Student: The target is a bacterial TfoX N-terminal domain-containing protein: MPYDEQLARRVRPLMALRRGFSEKKMFGGVAYFLDGNLCVGVSKDSLIVRVGLDAYEAALREPHVTTFGPVKRVMRGWVLVCPGGLEQLGSIRSWVERGVEFVETLPPK

The starting nanobody, numbered sequentially along its chain, is: QLQLVESGGGLVQAGGSMRLSCAASRNIIILSMGWHRQAPGKQRELVAKIASDILLYADSVKGRFTISRDNTKNTVYLQMNSLKVEDTAVYYCAATVYDDFRSYWGQGTQVTVSS

In silico complex, binder last:
């Protein structure tokens, strides 16, 4: 299943100069890591963001945000930001920063 | 093309109860469903949302409103108890669909709570 390469082109620069950056094809798209911890990814035209358990419900309350993962086994602490939530200027950067903020609390892998 | 069909609105006295329902027009996989409301002169706000097994409520309705979903019918319900005049608004159903990850909205149903 193809993913939105233009979205990935907008996301990758927000990650690529950070310490410990790496990327991997995953989830039918691309995933961006910091020190071995998955931070954000692109699947289809949506952004996957690891916000962590403390921020999880607040993120889910936002418009265009839903759970990520298999229908029967959602990945708690992870959200999918659908295209409507990425339309405003600065929205993609804001979501990437939320993922970075959480992942930077994690030990390196 | 997905359509959300809302029903159940109307006039009710303060302290009363009302149940809203919203059915998707097609049998498709829905990632989340929920209700938003917009009172005159105010911005649309989230009321309640169900995503997978996670139930989310606005603070103003916790303990009074209950969201539930019948996955066999792709239908979401909002049970509204202990209604207050400030609950008066147009209530909109919303759903996010797995196939295209897009959000769809109903046309809205008026709920009016009289004192």
């Amino acid at each position: 299943m193809p993913y939105d390469e233009q979205l990935a082109r907008r996301v990758r620069p927000l990650m690529a100069l950070r310490r410990g950056f790496s990327e991997k094809k995953m989830f039918g798209g691309v995933a961006y890591f910091l020190d071995g911890n998955l931070c954000v990814g692109v699947s289809k035209d949506s952004l996957i963001v690891r916000v962590g358990l403390d921020a999880y419900e607040a993120a889910l309350r936002e418009p265009h945000v839903t759970t990520f993962g298999p229908v029967k086994r959602v990945m708690r602490g992870w959200v999918l930001v659908c295209p409507g939530g990425l339309e405003q200027l600065g929205s993609i950067r804001s979501w990437v920063e939320r993922g970075v903020e959480f992942v930077e609390t994690l030990p390196p892998k | 093309q997905l359509q959300l069909v809302e029903s159940g609105g109307g006039l009710v006295q303060a302290g009363g109860s009302m149940r809203l329902s919203c059915a998707a027009s097609r049998n498709i996989i829905i990632l989340s469903m929920g209700w938003h409301r917009q009172a005159p002169g105010k911005q649309r706000e989230l009321v309640a949302k169900i995503a997978s097994d996670i139930l989310l409520y606005a603070d103003s309705v916790k303990g009074r409103f209950t969201i539930s979903r019948d996955n066999t019918k792709n239908t979401v319900y909002l049970q509204m108890n202990s209604l207050k005049v400030e609950d008066t608004a147009v209530y909109y159903c919303a759903a996010t669909v797995y196939d295209d990850f897009r959000s769809y909205w109903g046309q809205g149903t008026q709920v009016t709570v009289s004192s």

Tutor: Every structure and every effect on binding we discuss comes from computation, not measurement.

Student: What does K49V in the binder's CDR2 do?

Tutor: It is predicted to impair binding. K49 hydrogen-bonds to the backbone of target L60, E62 and V65, while the variant has no reliable pose. Valine is short and lacks a side-chain donor, so it probably loses an anchor. The start remains the parent sequence, the best design so far.

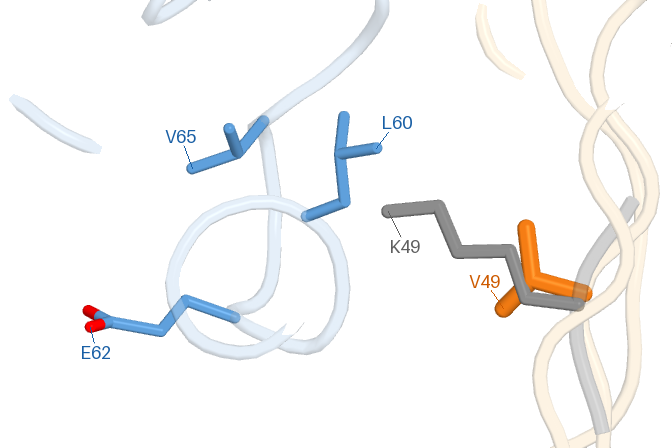
K49V, overlaid on the earlier pose, with the old side chain gray, the new one orange and target L60, E62 and V65 blue. Dashes in these pictures mark polar contacts in a single prediction; only those that persist from model to model count as bonds in the text.

Student: And D53W with Y98E?

Tutor: That variant scores below the parent sequence and cannot be placed with confidence. Binder D53 forms a salt bridge with target R76, which tryptophan cannot do, while Y98 in CDR3 only grazes target K44. Either mutation could be responsible.

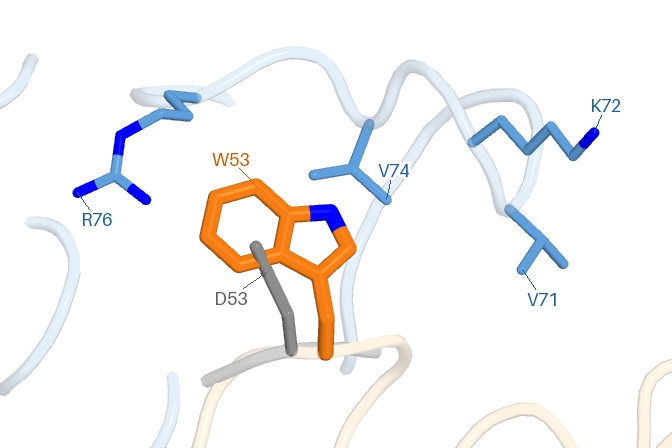
D53W beside target V71, K72, V74 and R76.

Student: What about A51I in CDR2?

Tutor: It is expected to reduce affinity. The alanine just reaches target T66 and T67, and with isoleucine the pose becomes uncertain. A branched side chain may fit poorly there.

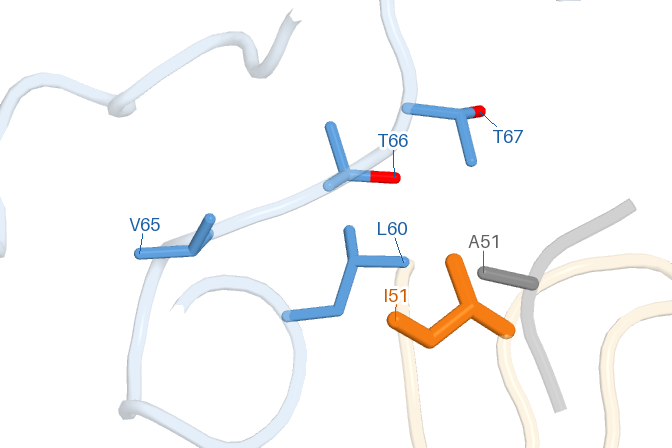
A51I near target L60, V65, T66 and T67.

Student: How do L31T and S32Q in CDR1 fare?

Tutor: Together they are predicted to impair binding. Binder L31 rests against target T66, and binder S32 brushes it. The variant has no dependable pose, so its contacts offer no explanation.

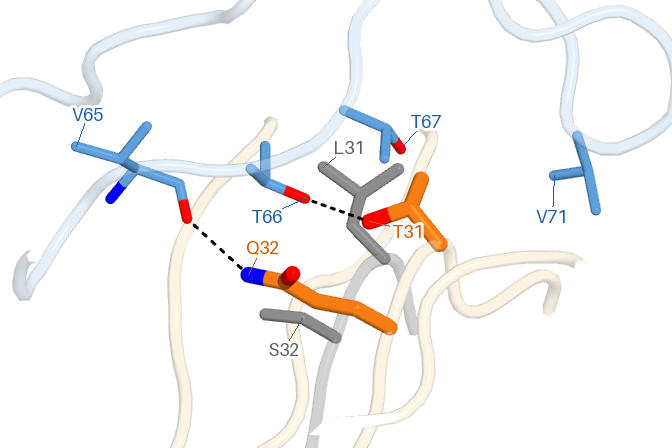
L31T and S32Q with target V65, T66, T67 and V71.

Student: What happens with F101H in CDR3?

Tutor: This is predicted to improve binding. Phenylalanine lies against target K44, S46, L80 and C82. Histidine keeps K44 and C82, trades L80 for P83 and hydrogen-bonds to S46. A ring with polar nitrogens seems to suit this partly polar patch. F101H joins the parent sequence.

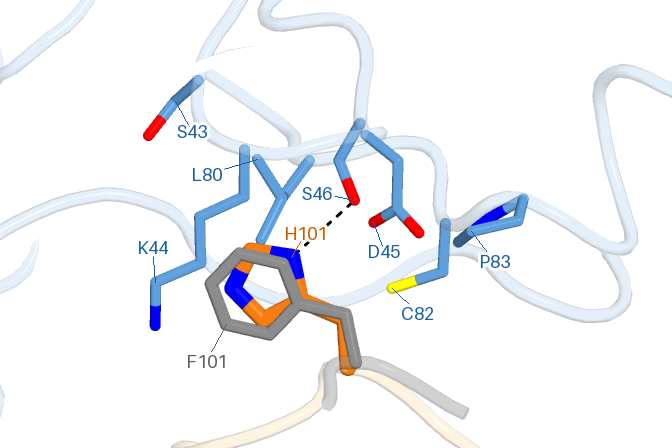
F101H among target K44, S46, L80, C82 and P83.

Student: And Y98S with H101N?

Tutor: The score is about level, so the parent sequence stays. Serine, like tyrosine, hardly reaches target K44. Asparagine touches less of the target than histidine but keeps C82 and the hydrogen bond to S46, which suggests that this bond matters more than the ring.

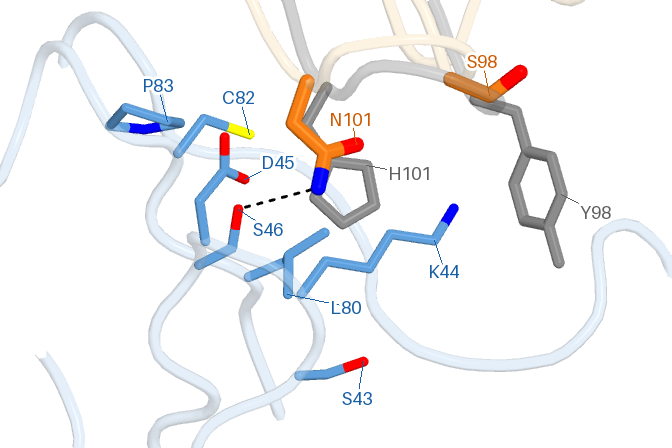
H101N and Y98S with target K44, S46 and C82.

Student: What do T96I and S103E do in CDR3?

Tutor: They are expected to enhance affinity, and both carry forward. Threonine only skims target C82, whereas isoleucine offers a larger nonpolar surface to target H64, V65 and T66. Serine scarcely reaches target H64, whereas the longer glutamate lies against it and hydrogen-bonds to its side chain and backbone. Binder Y57 also gains a backbone hydrogen bond to target R61. Neither mutation can be credited alone.

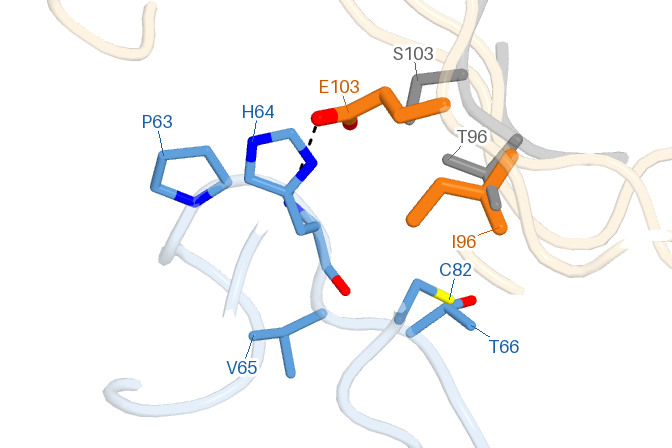
T96I and S103E beside target H64, V65, T66 and C82.

Student: How about Y98F with D99S?

Tutor: It scores far below the parent sequence. Both original residues lightly touch target K44. The variant adopts a different pose, with F98 against a largely hydrophobic target patch including M26, V30, L38 and I48, and the backbone of binder S99 bonded to target S43. Those contacts apparently do not compensate for leaving the earlier arrangement.

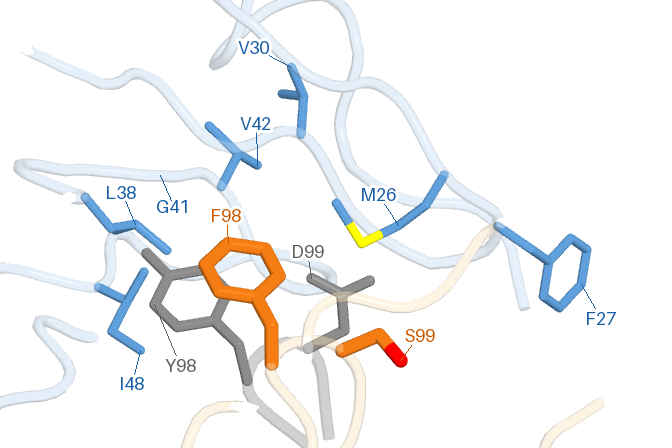
Y98F and D99S, with the old binder overlaid on the new pose, near target M26, V30, L38 and I48.

Student: What does L31S do?

Tutor: It scores above the parent sequence and is kept. Serine still contacts target T66, as leucine does, and adds a hydrogen bond to it, so a small hydroxyl plausibly suits this threonine. Elsewhere, binder Y98 gains contact with target V71 and a hydrogen bond to the G69 backbone, while binder I54 leaves target L60.

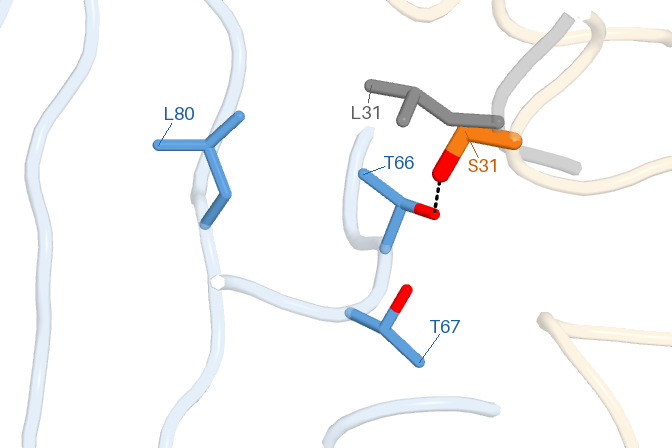
L31S with target T66, T67 and L80.

Student: And K49F with H101F?

Tutor: That pair is predicted to impair binding severely, and no trustworthy pose emerges. Phenylalanine can replace neither the lysine's bonds to the target backbone nor the histidine's bond to target S46. The starting design docks with F101, so I suspect the loss of K49 more, consistent with K49V.

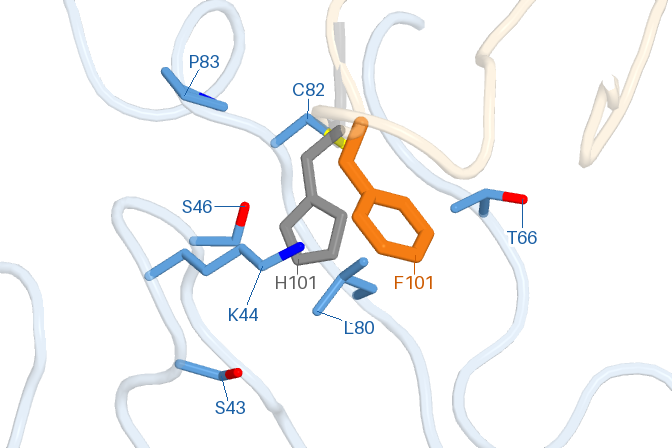
H101F, overlaid on the earlier pose, near target K44, S46 and L80.

Student: What about Y98I?

Tutor: Predicted binding is essentially unchanged, and the mutation is not kept. Isoleucine loses tyrosine's hydrogen bond to target G69 and most of its contact with V71. Binder I96 leaves target C82, but binder R102 gains a salt bridge with target D45, which may offset the losses.

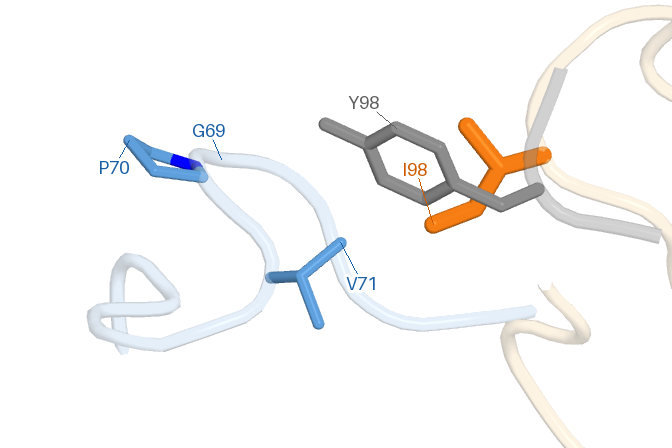
Y98I beside target G69, P70 and V71.

Student: How do D99N and E103Y fare?

Tutor: They are expected to reduce affinity. Binder position 99 keeps its backbone hydrogen bond to target K44. Tyrosine at 103 lies against target P63 and H64 but lacks glutamate's hydrogen bond to H64, and binder Y98 loses its bond to target G69. The missing polar contacts may explain the drop, though neither mutation is isolated.

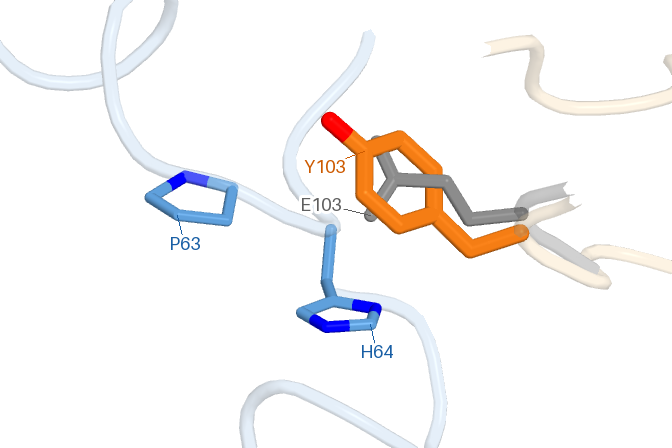
E103Y beside target P63 and H64.

Student: And Y98R?

Tutor: It scores about the same, leaving the parent sequence in place. Arginine retains contact with target V71 but not the bond to G69. Elsewhere, binder S52 hydrogen-bonds to target T67, and binder D53 and R102 form salt bridges with target R76 and D45, respectively. Added contacts need not yield a net gain.

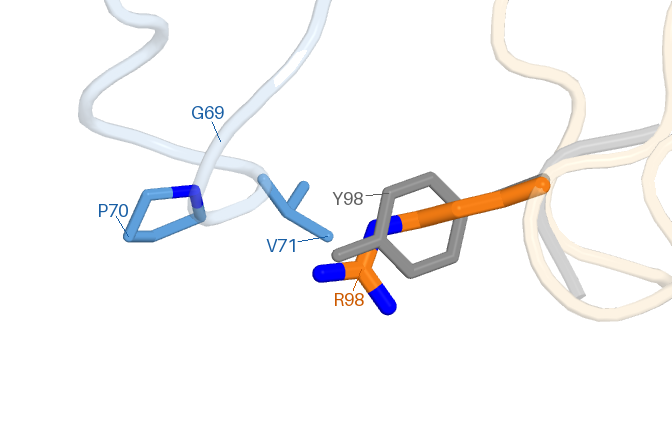
Y98R near target G69, P70 and V71.

Student: What happens with S31Q and A51F?

Tutor: Expected affinity hardly moves, and neither is kept. Glutamine stays against target T66 but exchanges serine's hydrogen bond for bonds to target T67 and the G69 backbone. Phenylalanine extends alanine's contact with target L60 to T66 and T67. Other contacts shift, with binder I96 leaving target H64 and binder Y98 losing its bond to G69, so gains and losses may cancel.

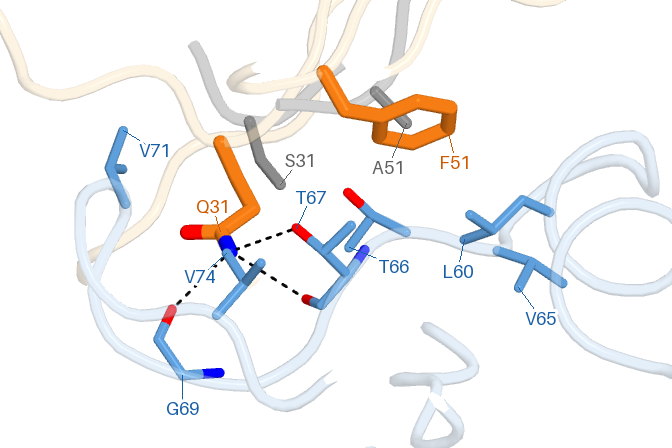
S31Q and A51F with target L60, T66, T67 and G69.

Student: How about L56V in CDR2 with I96L?

Tutor: This variant scores far below the parent sequence. Binder L56 spans E57, L60 and R61 on a target helix, while the shorter valine reaches only R61. Leucine at 96 meets the same target residues as isoleucine: H64, T66 and C82. Poorer coverage of the helix is a plausible cause, although binder I54 regains target L60 and the changed shape at 96 could also matter.

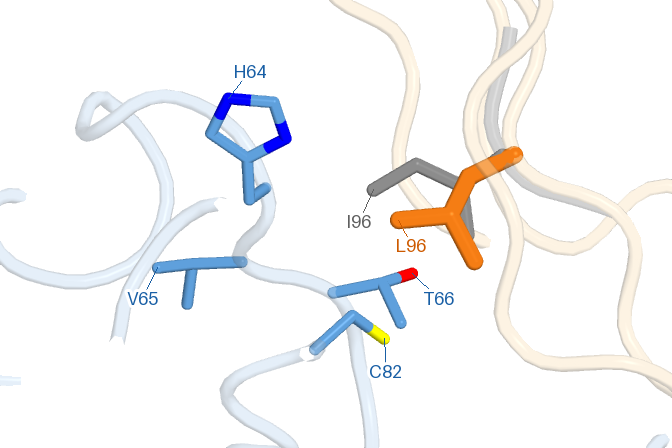
I96L among target H64, V65, T66 and C82.

Student: And L56V with S31F?

Tutor: It is expected to reduce affinity sharply. Valine here touches target L60 and R61 but misses E57. Phenylalanine contacts target T66 and L80 without serine's hydrogen bond, and binder Y98 loses its bond to target G69. Two large drops now share L56V, which casts suspicion on it without isolating it.

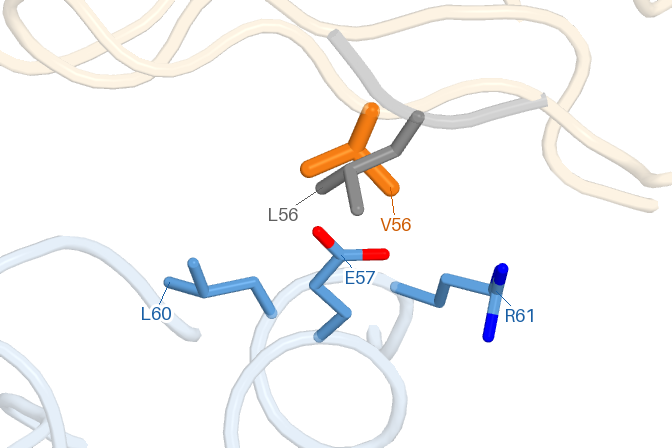
L56V beside target E57, L60 and R61.

Student: What do A51N and H101L do?

Tutor: They are predicted to impair binding greatly, so the parent sequence stands. Asparagine swaps alanine's contact with target L60 for a hydrogen bond to T66. Leucine touches target L80 and C82 but gives up histidine's contact with K44 and bond to S46. Binder S52 also leaves target V74, and binder Y98 loses its bond to target G69. This fits a preference for a polar residue at 101, though A51N may contribute.

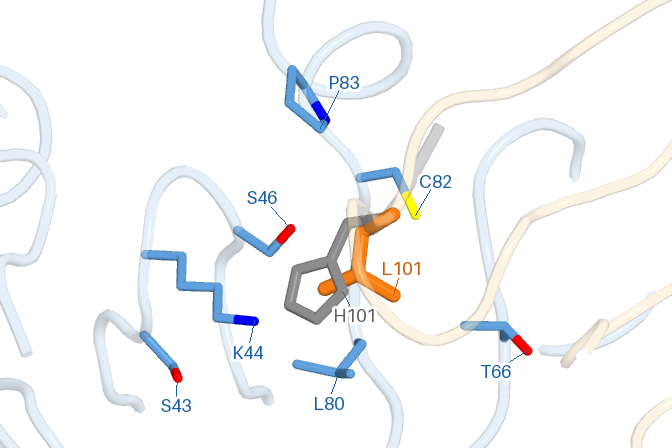
H101L among target K44, S46, L80 and C82.

Student: Which design is best overall?

Tutor: The one carrying L31S, T96I, F101H and S103E. It scores far above the start, and its interface is predicted with confidence: QLQLVESGGGLVQAGGSMRLSCAASRNIIISSMGWHRQAPGKQRELVAKIASDILLYADSVKGRFTISRDNTKNTVYLQMNSLKVEDTAVYYCAAIVYDDHREYWGQGTQVTVSS

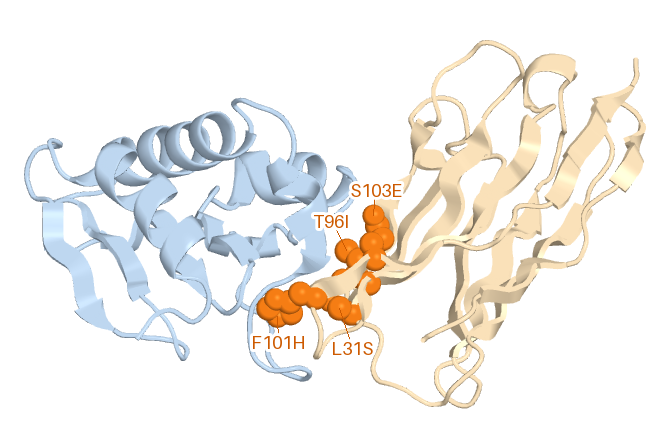
The whole final complex, with the target pale blue, the binder pale orange and the side chains that differ from the start as orange spheres.

Student: So what does this target want from a binder?

Tutor: The predictions favor lysine at binder position 49, bonding to the backbone of target L60, E62 and V65. They also favor hydrogen-bonding side chains at 31, where serine meets target T66, and at 101, where histidine, or perhaps asparagine, meets target S46. Paired mutations support leucine at 56 along the target helix, isoleucine at 96 against target H64, T66 and C82, and glutamate at 103 bonding to H64. Binder position 98 is more forgiving, accepting isoleucine or arginine.

They disfavor replacing K49 with a hydrophobic residue, isoleucine at 51 and nonpolar side chains at 31 or 101. Less certainly, they also argue against shortening L56 or giving up the hydrogen bond at 103.